# Shaping a minibinder against a blue copper domain

A tryptophan in a surface loop marked the site on this target, a blue (type 1) copper domain-containing protein from Gammaproteobacteria. Every structure and every effect on binding described here came from computation rather than measurement.

Target sequence: MPNKSRARFITSIFILAFSFGVAQAGEHEIGMAGWEFNPAELTITAGETVVWYNDDDTNHDIAFEIEFENAPTLEKPHKVRSTKRYAMTFNQPGIYRYTCKIHRDYDMKGVIIVKEADK

Starting minibinder, 87 residues: SEELEERLNKLDDLVSIVISPPHHEKNAKELRRKLDEYAAQFEKIAKEVLASDDPKARAAAEKLIAEFEAQKKKAEEALKKLEAAQQ

Co-folded model of the target and the binder:
């Protein structure tokens, strides 16, 4: 006797809980895709977090032009491998310019503008 | 060793440059020289570590050598394509 399939709805929902596309409050995403930072210019409020995602099939890195807190620098960049993420929280108002040191010849650079928090 | 890890990291960066999309400043001859230089430097240090009396250092070097050879193969394959396109 052939048995009709009735038990096809066992689906593990936990895998879908890690789907991308929903930023948490106070969290901003930057894509590393097409050998660019997307967006290249991002304005945030002090205390907010930026998450970079490498959507290219090469490594990228993040290197800030000035030293602040524990941020990666040109001397000590932070490598972000393909499909991986890197997150930073920016606590002080300012303008923070950075580059992918690996792909400087591609002019792969960005800026984080951090405004004071509203009262 | 720290020196071997540093040489592997430089090769890893070079691989990312070599396999990236074509760019007008990308020079196959220069990238070939860098690859040969990094390979020669790594091989020299690896021979010294493998000859040492430290079995932990030898085991760590064998792992790094395997990683280096895999990355070098990726670079060689991509660089051959770039060299052919720039003739």
């Amino acid at each position: 006797m052939p048995n009709k399939s009735r038990a096809r709805f066992i689906t593990s929902i936990f895998i879908l809980a890690f789907s991308f596309g929903v930023a948490q409050a106070g969290e901003h995403e930057i894509g590393m895709a097409g050998w660019e930072f997307n967006p290249a210019e991002l304005t945030i409020t002090a205390g907010e977090t930026v998450v970079w995602y490498n959507d290219d099939d090469t490594n990228h890195d993040i290197a800030f032009e000035i030293e602040f807190e524990n941020a990666p620098t040109l001397e000590k960049p932070h490598k972000v491998r393909s499909t991986k993420r890197y997150a930073m929280t920016f606590n002080q108002p300012g303008i923070y310019r950075y580059t992918c040191k690996i792909h400087r010849d591609y002019d792969m650079k960005g800026v984080i503008i951090v405004k004071e928090a509203d009262k | 060793s720290e020196e071997l890890e540093e040489r592997l990291n430089k090769l890893d960066d070079l691989v990312s440059i070599v396999i990236s999309p074509p760019h007008h400043e990308k020079n196959a001859k220069e990238l070939r020289r860098k690859l040969d230089e990094y390979a020669a430097q790594f091989e020299k240090i690896a021979k010294e570590v493998l000859a040492s009396d430290d079995p932990k250092a030898r085991a760590a070097a064998e792992k790094l050598i395997a990683e280096f050879e895999a990355q070098k193969k990726k670079a060689e394959e991509a660089l051959k394509k770039l060299e052919a396109a720039q003739q």

In the starting model, the binder's first helix lay against the target's Asn59, Lys79 and Arg81, while the loop after it reached the target's Trp35, His103, Asp105 and Tyr106. Each step mutated the best design so far and was judged against it.

## The first helix and the adjoining loop

Step 1, D12Y+H23D, was predicted to lower affinity sharply. The binder's Asp12, on the first helix, had formed salt bridges with target Lys79 and Arg81 and a hydrogen bond with Asn59. Its loop residue His23 had rested against target Asp105 and Tyr106. No reliable complex emerged, perhaps because the pair removed an acid from a basic patch and added one beside Asp105. The starting design was kept.

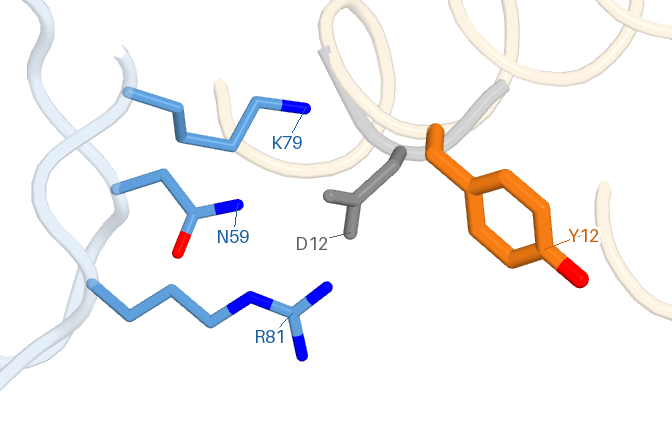
D12Y near target Asn59, Lys79 and Arg81, with the old side chain gray, the new one orange and target residues blue. Only one of the repeated predictions is pictured each time, with dashes for its possible hydrogen bonds; a bond that most other predictions lack is treated as absent in the text.

Step 2 introduced P21Q+E25A, and the modelled hold became much looser. In the binder's loop, Pro21 had leaned on target Trp35, its backbone hydrogen-bonding to Tyr106, while binder Glu25 had sat near the like-charged target Asp105. The variant could not be placed with confidence and was dropped. Losing the rigid proline ring may have outweighed any relief of repulsion.

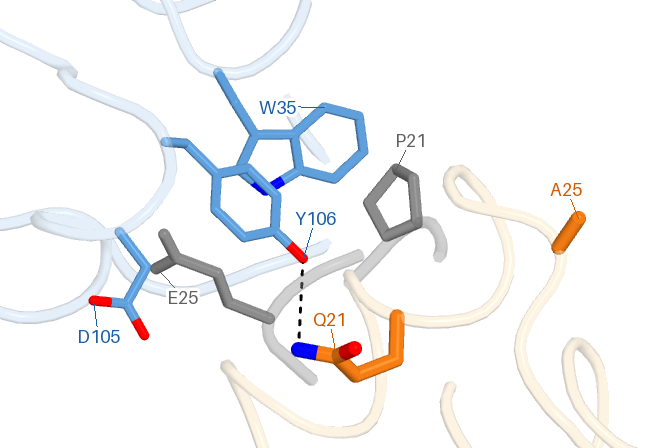
P21Q+E25A with target Trp35, Asp105 and Tyr106.

Relative to the best design so far, D12W+S20I in step 3 strongly disfavored the computed complex. Besides removing the binder's Asp12 charge, it took away the hydroxyl of loop residue Ser20, which had hydrogen-bonded to target Trp35 and His103. Bulky replacements plausibly fitted these polar contacts poorly, but no dependable structure showed this, and neither was kept.

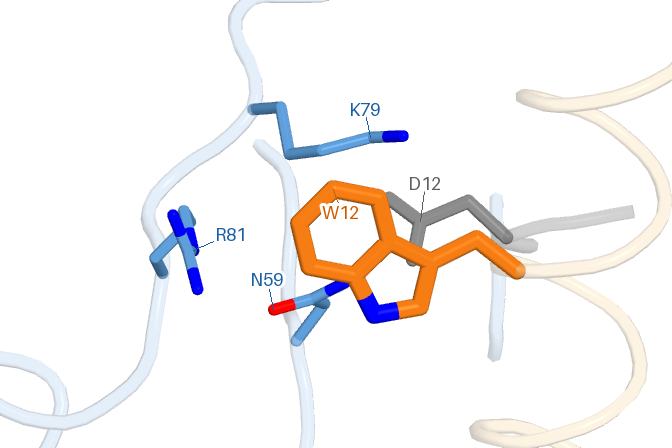
D12W with target Asn59, Lys79 and Arg81.

With S16D+E25A in step 4, predicted binding deteriorated greatly. Ser16, on the binder's first helix, had hydrogen-bonded to the backbone of target Asn59. A carboxylate is costly to strip of water and may have suited that close approach badly. The discarded variant's placement was uncertain, and the share due to E25A was unknown.

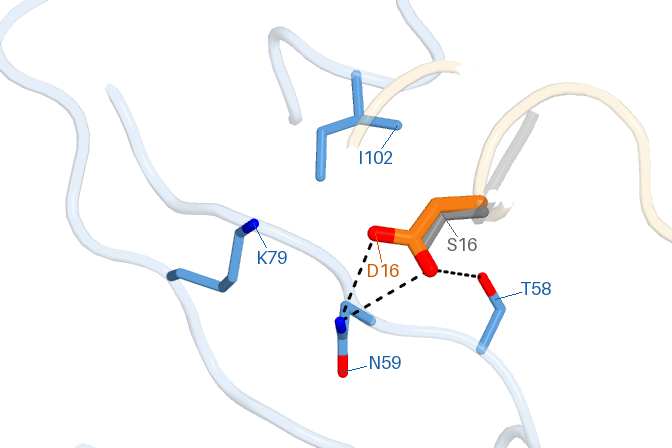
S16D with target Thr58, Asn59, Lys79 and Ile102.

In silico, H23R in step 5 lowered affinity. The binder's His23 had hydrogen-bonded to the backbone of target Asp105 and lain against Asp105 and Tyr106, whereas arginine only grazed Gly34 and Trp35. The binder shifted, and its Ser20 lost the hydrogen bonds to target Trp35 and His103 and the contact with Tyr106. The longer side chain apparently unsettled its neighbors too, so histidine stayed.

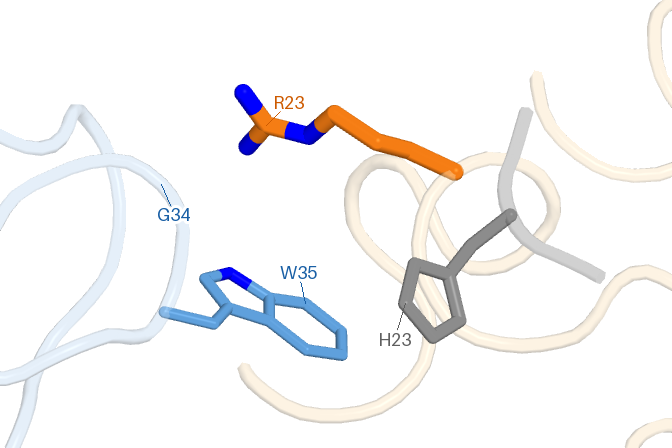
H23R with target Gly34 and Trp35, the old binder superimposed on the new pose.

Step 6 brought D12N+S16Y, and the predicted grip was far weaker. On the binder's first helix, asparagine kept roughly the shape of Asp12 without the charge that had paired with target Lys79 and Arg81, while tyrosine put a large ring where serine had met target Asn59. Either could explain the lack of a credible complex, and both were set aside.

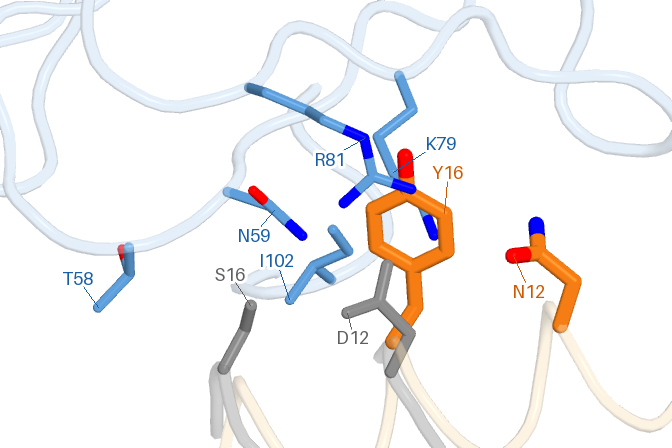
D12N+S16Y overlaid on the earlier design's pose, with target Thr58, Asn59, Lys79, Arg81 and Ile102.

Against the best design so far, S16N+K26F in step 7 seemed to disfavor the modelled complex. The binder's Ser16 again gave way to something larger beside target Asn59, and its loop residue Lys26 had only brushed target Tyr106. Crowding at position 16 was a possible cause, though no trustworthy arrangement confirmed it. The pair was not retained.

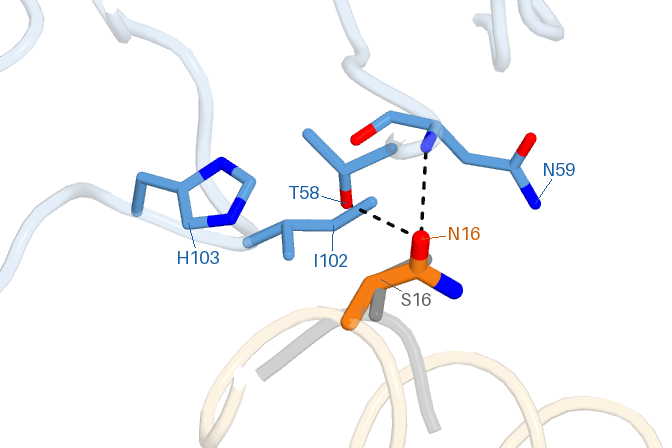
S16N with target Thr58, Asn59, Ile102 and His103.

With D13S+E25R in step 8, computed binding fell steeply. Asp13, on the binder's first helix, had formed a salt bridge with target Lys79 and touched Ile102. Arginine at binder position 25 might have complemented target Asp105, but the variant found no convincing position and was dropped.

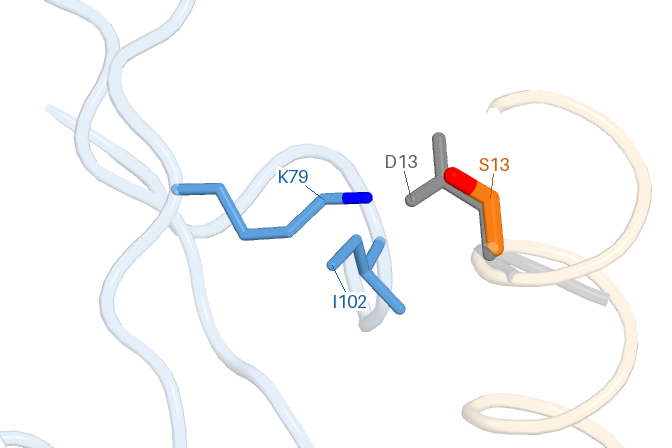
D13S overlaid on the earlier design's pose, with target Lys79 and Ile102.

Step 9, D13Q alone, was predicted to reduce affinity severely. Glutamine can form hydrogen bonds but could not replace the salt bridge from binder Asp13 to target Lys79, and the complex was again uncertain. Together with step 8, this suggested that a short, negatively charged side chain mattered here. The starting design remained the best so far.

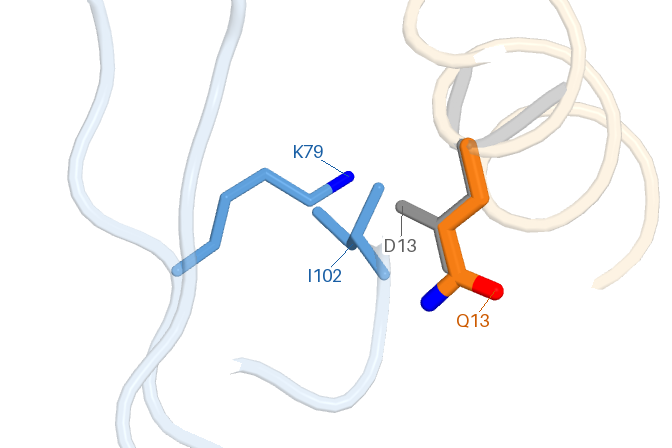
D13Q overlaid on the earlier design's pose, with target Lys79 and Ile102.

## Around the target's Trp35, Tyr106 and Asp57

Step 10 introduced S20P+K34R, and the modelled hold tightened. In the binder's loop, Pro20 gave up serine's hydrogen bonds but still lay against target Trp35 and Tyr106. On the second helix, Arg34 touched and hydrogen-bonded to target Tyr106, where lysine had made no lasting contact.

The binder also moved. Its Ile17 settled against target His103 and Tyr106, and its Ser16 backbone bonded to His103. In exchange, binder Ile19 left target Thr58, and binder Pro21 and His23 lost their hydrogen bonds to target Tyr106 and Asp105, respectively. Proline and arginine both sit well on aromatic rings, so either may have helped. Both were carried forward.

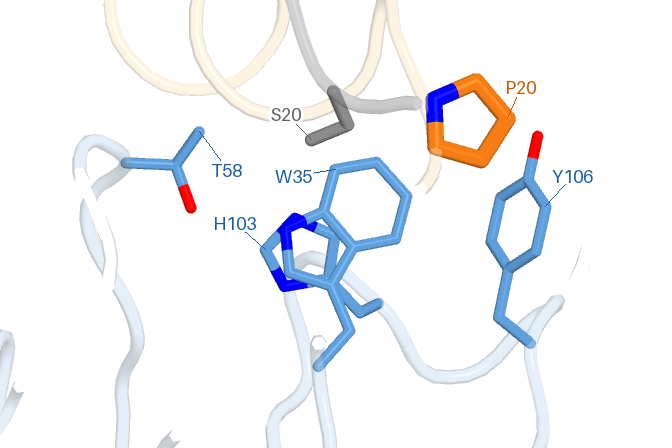
S20P with target Trp35, Thr58, His103 and Tyr106.

Relative to that design, Q71R in step 11 favored the predicted complex. Gln71, on the binder's third helix, had had no consistent partner. Arginine formed a salt bridge with target Asp57 and a hydrogen bond to its backbone. Its reach and positive charge probably supplied an extra anchor, and it was adopted.

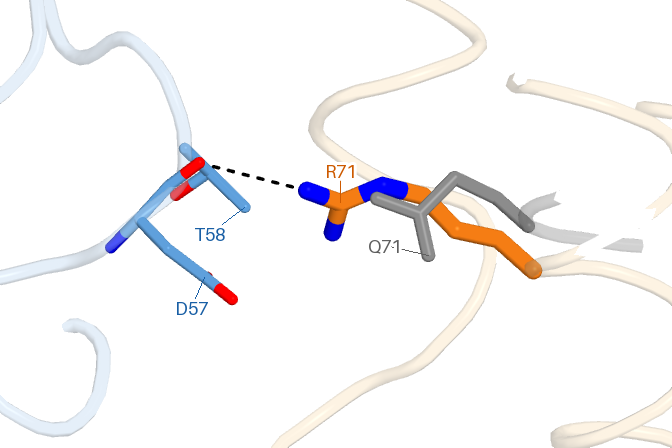
Q71R with target Asp57 and Thr58.

With H24L in step 12, computed binding improved. The binder's loop residue His24 had hydrogen-bonded to the backbone of target Gly34 and Trp35 while resting on Trp35 and Tyr106. Leucine kept only the packing, and binder Tyr38 also lost a hydrogen bond to target Tyr106. A nonpolar side chain may have covered these rings well enough to outweigh the lost bonds, which must compete with water. Leu24 was kept.

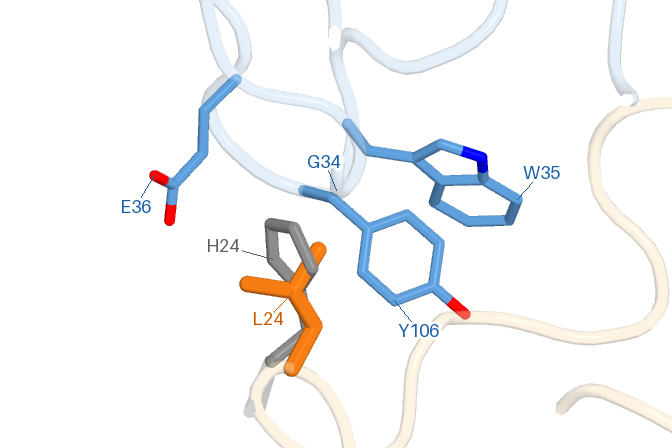
H24L with target Gly34, Trp35, Glu36 and Tyr106.

## The second helix and other positions around the site

In silico, K44E in step 13 left affinity about the same. Neither lysine nor glutamate at this position on the binder's second helix made sustained contact with the target, which probably explained why even a charge reversal mattered so little. Lys44 stayed.

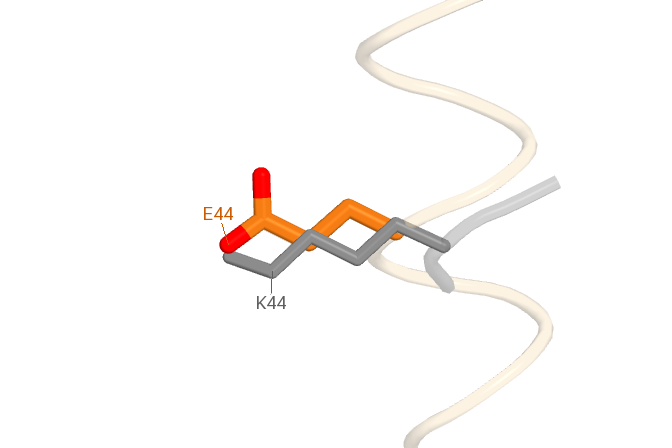
K44E, with no target residue near enough to be drawn.

Step 14 combined I19F+E37R, and the predicted grip became firmer. Position 19, in the binder's loop, merely skimmed target Trp35 with either side chain. On the second helix, Arg37 gained a salt bridge to target Asp105, where glutamate had had no regular partner. That charge pair was the likelier explanation, although the mutations were not tested separately. Both joined the best design so far.

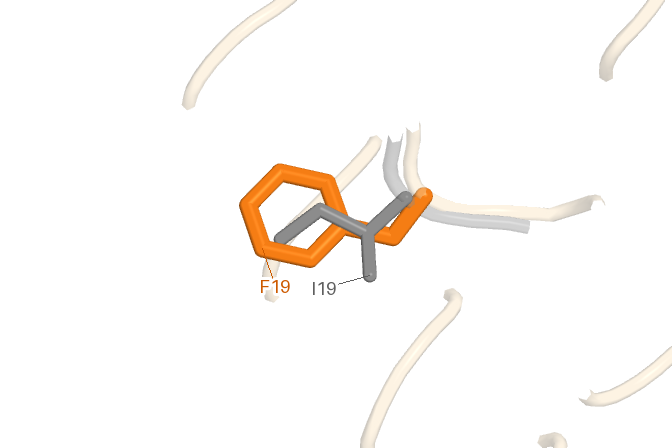
I19F, with no target residue within drawing distance.

Compared with that design, P20S+R71Q in step 15 strongly disfavored the modelled complex. Both mutations restored starting residues. The binder's Ser20 still lay against target Trp35 and Tyr106, but its Gln71 lost the salt bridge and backbone hydrogen bond to target Asp57. That loss agreed with step 11, and a more flexible loop may have added to it. Pro20 and Arg71 were retained.

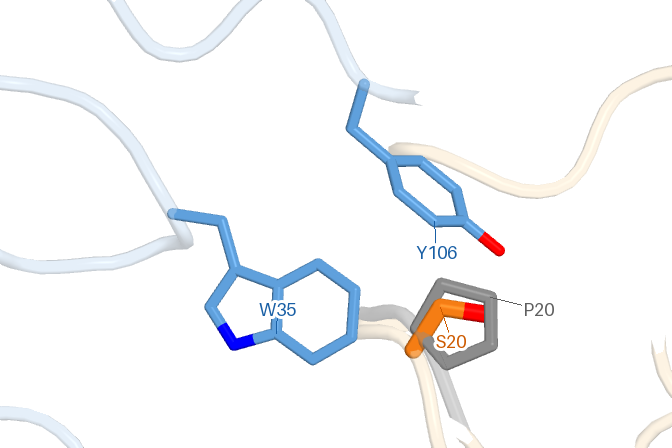
P20S with target Trp35 and Tyr106.

With R34V in step 16, predicted binding deteriorated. By then the binder's Arg34 hydrogen-bonded to the backbone of target Asp105 and lay along Asp105 and Tyr106, whereas valine hardly reached Tyr106. Binder Ile17 also lost its packing against target His103 and Tyr106, and binder Arg37 lost its salt bridge. The long arginine seemed to support the surrounding contacts, and it stayed.

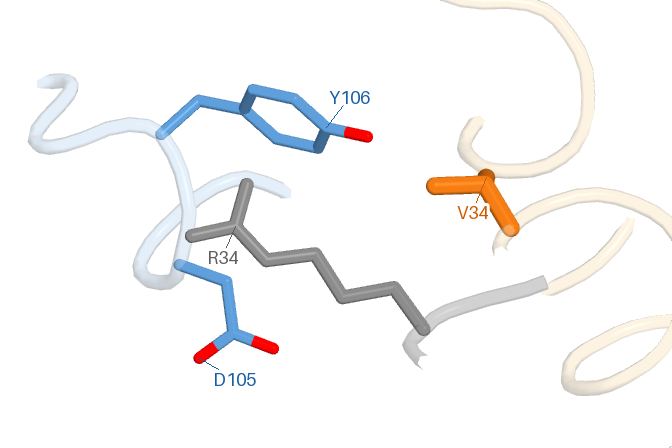
R34V with target Asp105 and Tyr106.

Step 17, N9S, was predicted to leave affinity essentially unchanged. Asn9, on the binder's first helix, had hydrogen-bonded to target Lys79, which the shorter serine scarcely touched. The bond appeared dispensable, perhaps because binder Asp12 and Asp13 already engaged that lysine. Asn9 was kept.

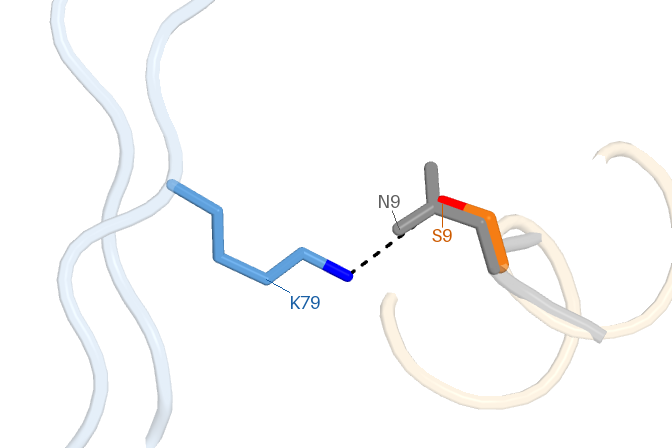
N9S with target Lys79.

## The interface as a whole

The best design overall came from step 14 and carried I19F+S20P+H24L+K34R+E37R+Q71R. It was predicted to bind far better than the starting design, with a confidently modelled interface.

Final sequence: SEELEERLNKLDDLVSIVFPPPHLEKNAKELRRRLDRYAAQFEKIAKEVLASDDPKARAAAEKLIAEFEARKKKAEEALKKLEAAQQ

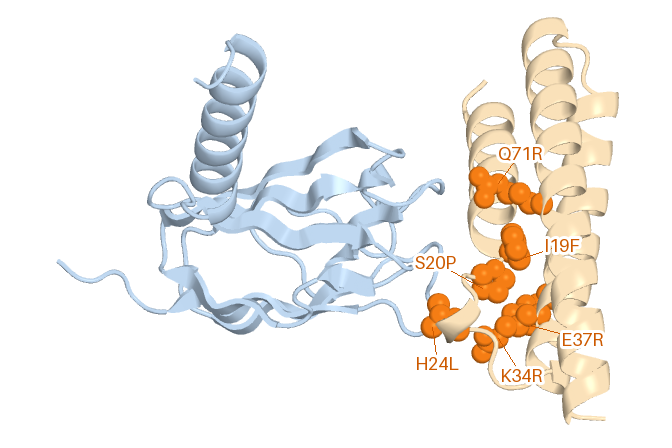
The final complex, with the target pale blue, the binder pale orange and side chains that differ from the start as orange spheres.

The predictions favored a binder that matched the target's charges. Short acids at binder positions 12 and 13 met target Lys79, with Asp12 also reaching Arg81, and a small serine at 16 fitted against target Asn59. Arginines at binder positions 37 and 71 paired with target Asp105 and Asp57, respectively, while another at 34 spanned Asp105 and Tyr106. Single mutations gave the clearest support for Asp13, Arg34 and Arg71.

Over the target's Trp35 and Tyr106, the models favored nonpolar cover from binder Ile17, Pro20, Pro21, Leu24 and Leu31. Alongside, binder His23 hydrogen-bonded to target Gly34 and Glu36, and binder Tyr38 to target Asp105. Binder positions 9 and 44 tolerated the mutations tried.

The predictions argued against removing the charge at binder position 13, placing arginine at 23 or shortening Arg34 to valine. On the evidence of paired mutations only, they also disfavored neutralizing Asp12, enlarging Ser16, replacing Pro21 or giving up Pro20 and Arg71 together.